Reshaping a minibinder against a DUF3024 protein

A tryptophan, set in a strand just after a lysine and a cysteine, was the most distinctive residue of the site we will look at. It belonged to a DUF3024 domain-containing protein from Desulfuromonadaceae, and our sequence may cover just one domain of that protein.

The target: MALPELLKKSAEKLLTEFCSQREPCCEQNHTRLTFRIGGDRVTLIEERWAYLEQGRWLIQPMAQFRYNSGLVQWSLHYFNSSKKCWVFYLNVGPSLDLAKLLRHVDDDPLHMFWS

The starting design, a helical minibinder of 94 residues: SDLKDTFEFLLSNLEMPISSIDPGDYYKSALFLIFEAKEDEDASDEIKEIANEVESKVEEAKAKEEKGSASKKEIEKLISEAKILVKKAIKLVN

The two are predicted to dock like this:
């Protein structure tokens, strides 16, 4: 199910601002942040510049935010490469406030999101 | 909409020489892009079937590399086969 239009525009603004504010720090680490919105999901991606002479971006999953329209809440997920699936992040419950979940990703107290 | 971009990033990653980067990063990135392609709402059954086949080639290459077998040529063959399949998928998304 796709996101309601107002919610999609709000998420686009928040994610654009989140990625833009971190651009200087990410550039120092040879990474960049991008995001995708598809269906009821927003996916945050950390791209890593691989070796100077080869000049390519490696795509790394960082976080996924899923909207539950029945509960009117966002949930935060991390990607488990071994299981090839997004897994609910237990250290923060679902929230109406996407910005709160983004702050959890930024703070990353368990080192689950930043590589 | 983003499906073609996903396969193009995957192709770009697979074209990178394996010896030029950390193998873990190489396979992690490729497998994530394959996962994203299969989850894309615009992916037809034919596209998903190709993505599964690419995944099989990449997983086999990863497993052989983790074993430390001496068949680097075999790993490169698997990746070449995966690239052919990705190029086929790119044409079909159009």
């Amino acid at each position: 199910m796709a996101l309601p239009e107002l919610l999609k525009k709000s998420a686009e603004k928040l994610l654009t601002e989140f990625c833009s504010q971190r651009e200087p720090c990410c550039e120092q680490n040879h990474t960049r942040l991008t995001f995708r919105i598809g269906g009821d999901r927003v996916t945050l991606i950390e791209e890593r510049w691989a070796y100077l002479e080869q000049g390519r971006w490696l795509i790394q999953p960082m976080a996924q935010f899923r909207y539950n329209s029945g509960l009117v809440q966002w949930s935060l997920h991390y990607f488990n490469s071994s299981k090839k699936c997004w897994v609910f992040y237990l250290n923060v419950g679902p929230s109406l406030d996407l910005a709160k979940l983004l702050r959890h990703v930024d703070d990353d107290p368990l080192h689950m999101f930043w590589s | 909409s983003d499906l073609k971009d996903t396969f193009e990033f995957l192709l770009s990653n697979l074209e990178m020489p394996i010896s030029s980067i950390d193998p873990g990063d190489y396979y992690k990135s490729a497998l994530f892009l394959i996962f994203e392609a299969k989850e894309d709402e615009d992916a037809s059954d034919e596209i998903k079937e190709i993505a599964n086949e690419v995944e099989s080639k990449v997983e086999e290459a990863k497993a052989k590399e983790e074993k430390g077998s001496a068949s680097k040529k075999e790993i490169e063959k698997l990746i070449s086969e995966a690239k052919i399949l990705v190029k086929k998928a790119i044409k079909l998304v159009n």

All structures and all effects on binding came from computer prediction, and none was measured. At each step a script mutated the baseline, meaning the best design so far, and the variant was compared with it. Mutations always refer to the binder.

We began with F9L and E55Y. The binder's Phe9, in helix 1, had rested on target Ile59, and its Glu55, in helix 3, had formed a salt bridge with target Lys84. The pair was predicted to be deleterious. No reliable pose emerged, and either the smaller hydrophobic side chain or the missing charge could have been responsible.

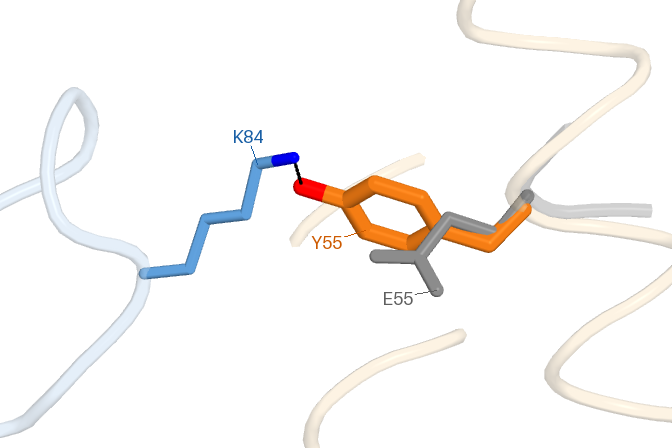
E55Y beside target Lys84, with the old side chain in gray, the new one in orange and target residues in blue. Throughout, dashed lines are the polar contacts of just the one model drawn; the description keeps to bonds found in a majority of the models.

Next came D25H in helix 2, where the aspartate had only grazed target Arg48, Leu58 and Gln60. This was predicted to be neutral. The histidine lay against Arg48 and hydrogen-bonded to it, and made a backbone hydrogen bond with Gln60, while binder Phe9 lost its packing on Ile59. Gains and losses may have cancelled, and the baseline stayed.

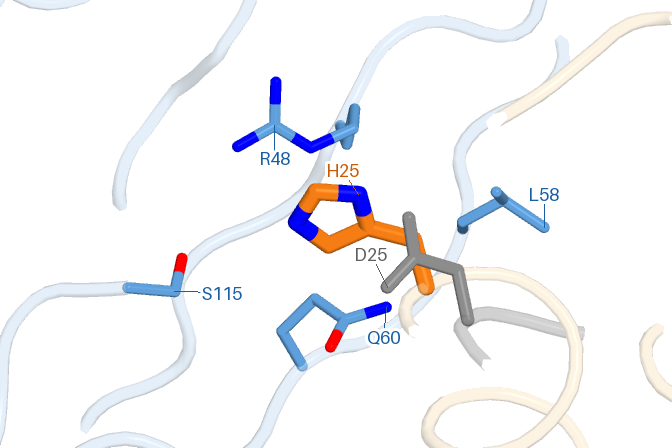
D25H with target Arg48, Leu58, Gln60 and Ser115.

The third step combined F32R and E59N. Phe32, in helix 2, had sat against target Ile59, Pro61, Phe79 and Trp86, while Glu59, in helix 3, had packed and paired its charge with target Lys84. The result was computed to be unfavorable, with no dependable pose. A charge in that hydrophobic patch seems costly, but the lost salt bridge could also have mattered.

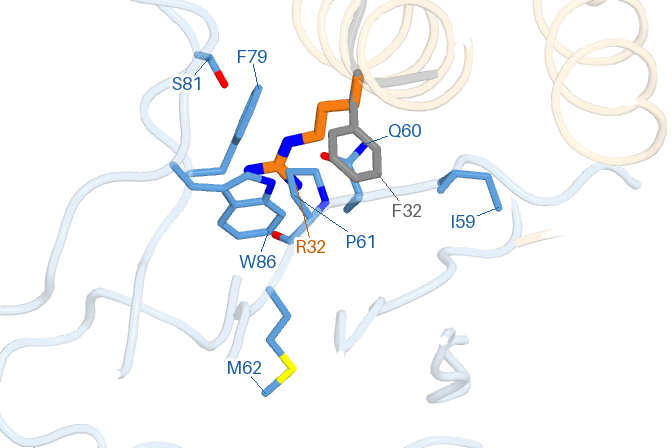
F32R, laid onto the earlier design's pose, with target Ile59, Pro61, Phe79 and Trp86.

Then we had N13M and I21Y. Asn13, in helix 1, had hydrogen-bonded to the backbone of target Trp57, and both it and the loop residue Ile21 had touched target Leu58. Together the mutations were predicted to be deleterious, and the binder found no convincing position. Methionine cannot reproduce the amide's hydrogen bond, and tyrosine may have crowded the loop; the two effects could not be separated.

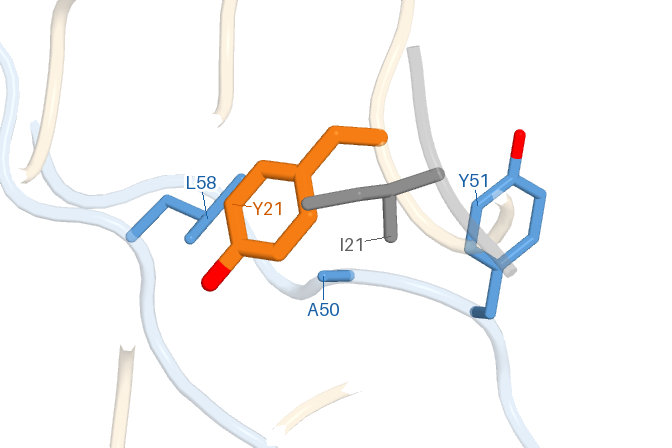
I21Y, laid onto the earlier design's pose, near target Ala50, Tyr51 and Leu58.

I21L changed that same isoleucine, which had leaned on target Leu58, on its own. The predicted effect was neutral, so it was not kept. Leucine packed on target Ala50 instead, apparently trading one hydrophobic contact for a similar one.

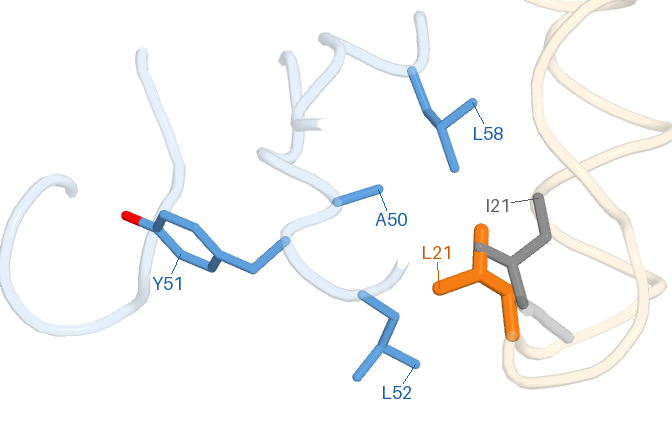
I21L with target Ala50, Tyr51, Leu52 and Leu58.

S29M replaced a helix 2 serine that had lain against target Leu58 and hydrogen-bonded to the backbone of Ile59. It was computed to be unfavorable, and no trustworthy pose remained. With the helix so close to the target strand, there was probably little room for methionine.

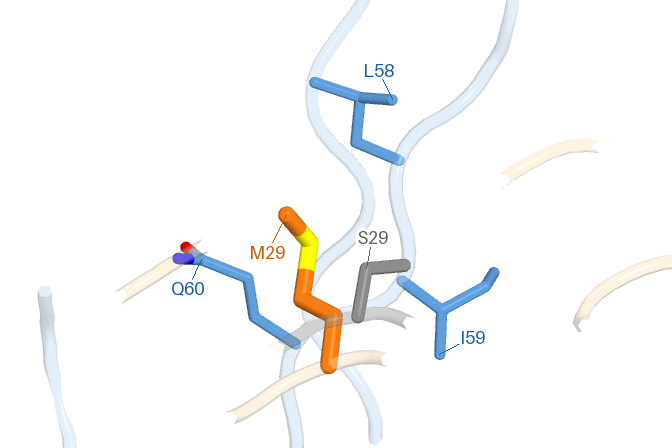
S29M with target Leu58, Ile59 and Gln60.

D2F lay at the start of helix 1, where the aspartate had scarcely reached target Arg36. This mutation was predicted to be strongly beneficial, and it became the baseline. The phenylalanine packed on Arg36, although binder Asn13 lost its hold on Trp57 and Leu58. An aromatic ring can lie along an arginine's flat charged group and aliphatic stem, which probably served better than a poorly engaged negative charge.

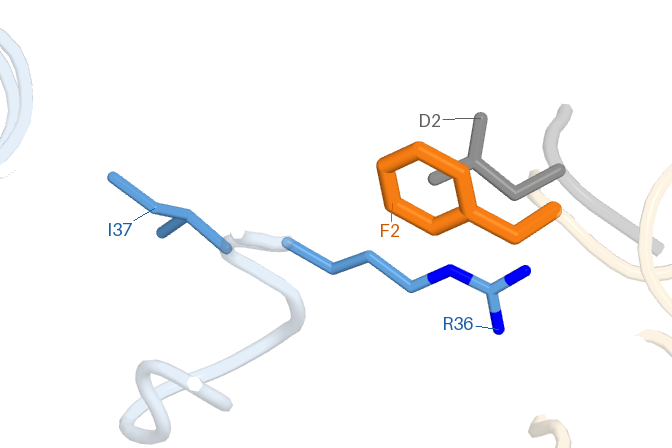
D2F with target Arg36 and Ile37.

Now carrying Phe2, the binder received M16V and E59R. Met16, in the loop after helix 1, had covered target Ala50, Glu53, Arg56 and Leu58, and Glu59 had been paired with target Lys84. The computed effect was strongly unfavorable, leaving no reliable pose. Valine may have been too short, and arginine put a positive charge next to a lysine, but neither was tested alone.

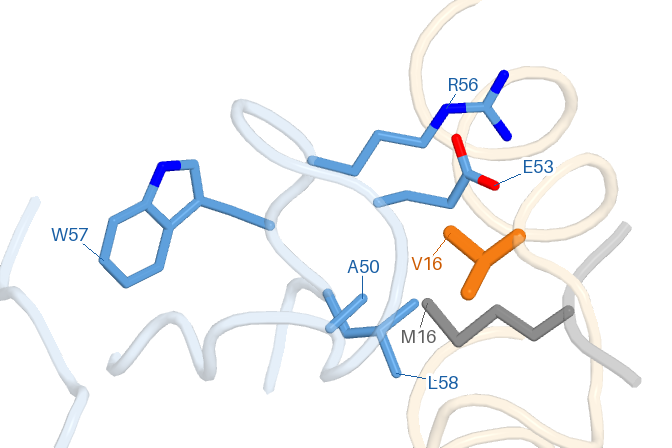
M16V with target Ala50, Glu53, Arg56 and Leu58.

The following step paired N13D with S29G. Asn13 now only brushed target Leu58, while Ser29 packed on Leu58 and Ile59 and bonded to the latter's backbone. The combination was predicted to be neutral and was set aside. Glycine made little contact, but Asp13 took up packing on both residues and a hydrogen bond to the Ile59 backbone. One position may have compensated for the other.

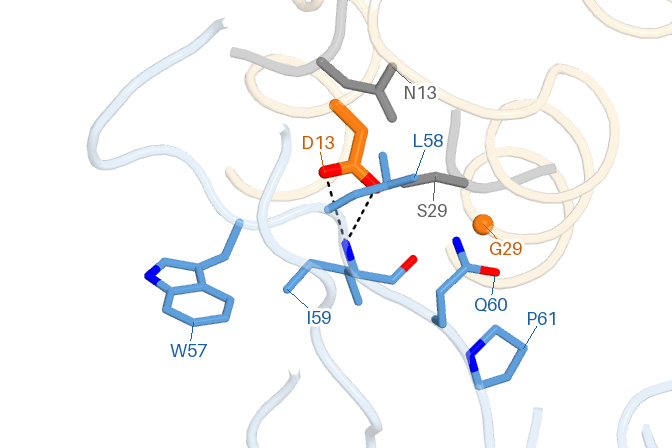
S29G and N13D along target Trp57 to Pro61.

F2D and T6S both concerned target Arg36, on which Phe2 had packed and to which Thr6, in helix 1, had hydrogen-bonded. This step was predicted to be strongly deleterious. Neither new residue kept a steady contact, and binder Glu15 lost its salt bridge to target Arg56. The result fitted the earlier preference for phenylalanine over aspartate, though the serine's share was unknown.

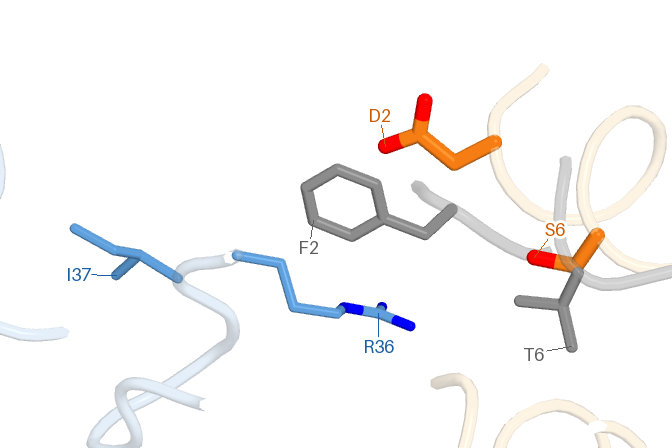
F2D and T6S with target Arg36 and Ile37.

E41Q removed the charge from a binder loop residue that had no lasting target contact. It was computed to be unfavorable. The glutamine hydrogen-bonded to the backbone of target Met1, and Phe2 gained a backbone hydrogen bond with Arg36, so the contacts did not explain the outcome.

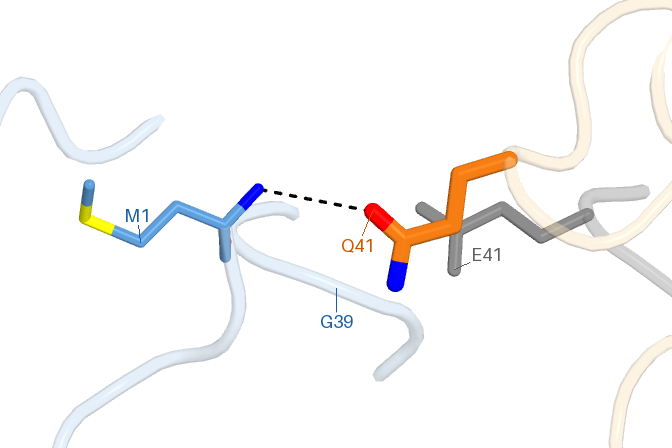
E41Q with target Met1 and Gly39.

We then saw F2Q with D25W. Phe2 had lain on target Arg36, and Asp25 had just skimmed Leu58 and Gln60. The prediction for the pair was deleterious. The tryptophan spread over target Glu46, Arg48 and Leu58 through Gln60, but the glutamine hardly met Arg36, and binder Thr6 lost its bond to that arginine. A looser grip there may have outweighed the new surface, although the tryptophan itself could have been a burden.

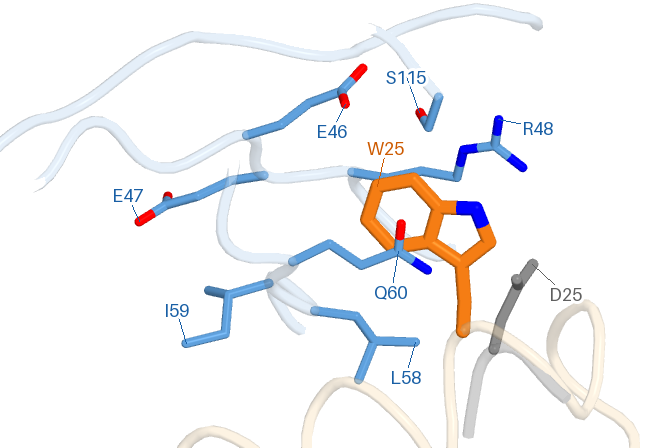
D25W with target Glu46, Arg48, Leu58, Ile59 and Gln60.

F9I returned to the helix 1 phenylalanine resting on target Ile59. By itself, it was computed to be unfavorable. Isoleucine still touched Ile59, but binder Ser29 no longer packed there, and binder Glu36 exchanged its salt bridge with target Arg36 for a hydrogen bond to Trp86. The ring probably filled this space better than a smaller aliphatic group, consistent with the earlier leucine variant.

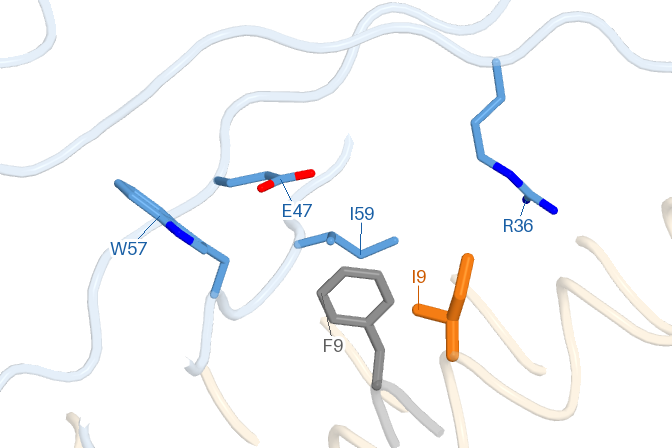
F9I with target Arg36, Glu47, Trp57 and Ile59.

M16I altered the loop methionine that had spanned target Ala50, Glu53, Arg56 and Leu58. It was predicted to be beneficial and joined Phe2 in the baseline. Isoleucine kept these contacts except Glu53. Elsewhere, binder Phe2 and Phe9 engaged Arg36 more fully, while Ser29 and Phe32 stopped packing on Ile59 and Glu36 lost its salt bridge. A less flexible hydrophobic side chain may have seated the loop and helix 1 better.

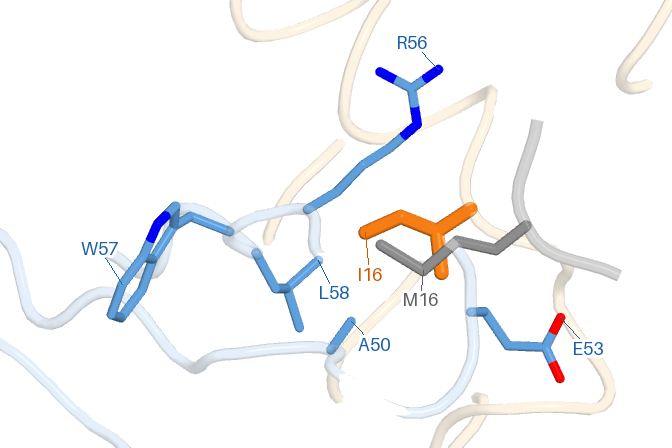
M16I with target Ala50, Glu53, Arg56 and Leu58.

I16Q put an amide in place of that isoleucine, which had contacted target Ala50, Arg56 and Leu58. The mutation was computed to be strongly unfavorable. Glutamine retained only Arg56, and binder Asn13 let go of Ile59. Since it resembles methionine in length, polarity was the likely problem beside the nonpolar Ala50 and Leu58.

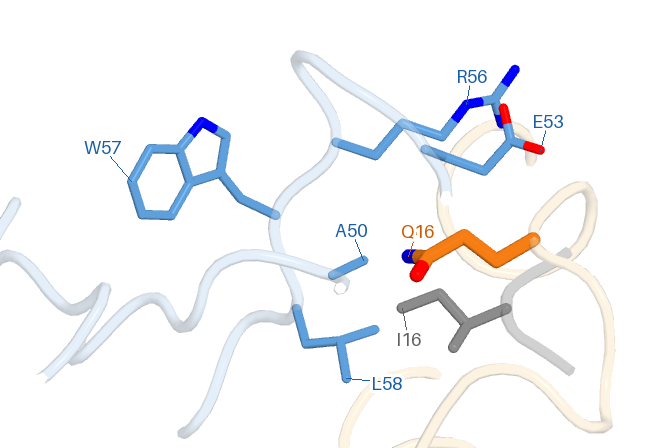
I16Q with target Ala50, Glu53, Arg56 and Leu58.

S12N came together with E39H. Ser12, in helix 1, had hydrogen-bonded to target Arg56, and Glu39, in helix 2, had only just reached target Arg41. The two were predicted to be strongly beneficial and were carried forward. Asn12 kept the Arg56 bond and added one to the Trp57 backbone, which binder Asn13 gave up, whereas His39 had no stable contact. Helix 2 lost hydrogen bonds to Ile59 and Gln60, but its Lys28 and Leu31 gained packing on target Phe79, and its Phe32 on Ile45. An amide bridging two partners is an appealing explanation, yet neither mutation was isolated.

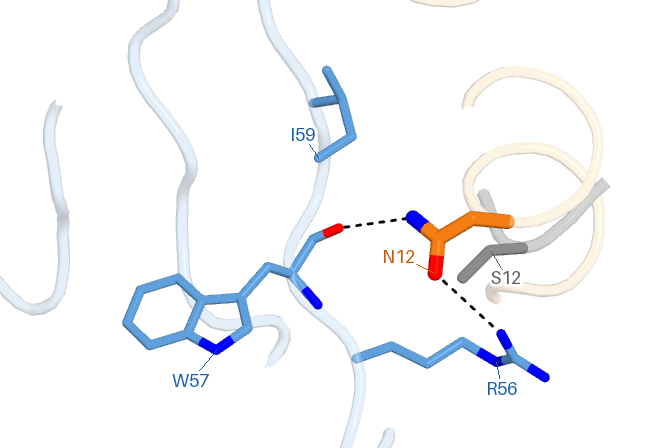
S12N with target Arg56, Trp57 and Ile59.

That variant was the best overall. With D2F, S12N, M16I and E39H, it had a confidently modelled interface and was predicted to be far better than the start.

The final design: SFLKDTFEFLLNNLEIPISSIDPGDYYKSALFLIFEAKHDEDASDEIKEIANEVESKVEEAKAKEEKGSASKKEIEKLISEAKILVKKAIKLVN

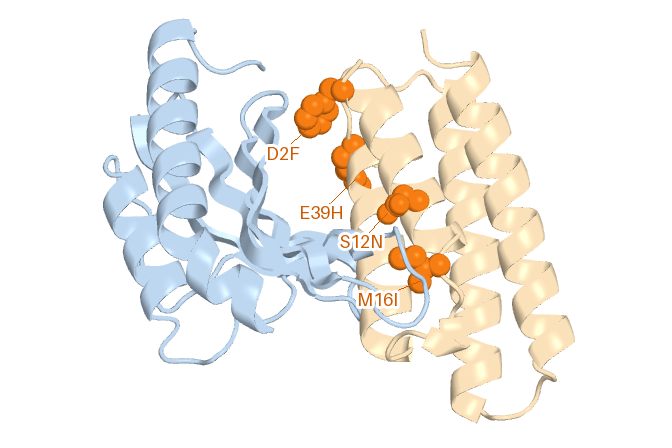
The final complex, with the target in pale blue, the binder in pale orange and side chains that differ from the start as orange spheres.

So what did this target want? The predictions favored aromatic rings at binder positions 2 and 9, the first over target Arg36, Ile37 and Gly38 and the second against Arg36 and Ile59, with Thr6 hydrogen-bonding to the arginine. At position 16 they favored a hydrophobic side chain against Ala50, Arg56 and Leu58, with isoleucine ahead of methionine. The best model also used asparagines at 12 and 13 to bond to the backbone of target Trp57 and Ile59.

In that model, binder Phe32 and Phe35 covered the patch around target Phe79 and Trp86, and the acidic Glu55 and Glu59 lay at Lys84. Variants that changed Phe32 or these glutamates fared worse, though always alongside another mutation. The predictions argued against a polar residue at 16, giving up the ring at 2 or 9, and a long side chain at 29. Extra contacts at 25 or 41 brought no predicted gain, so a fuller interface was not in itself a better one.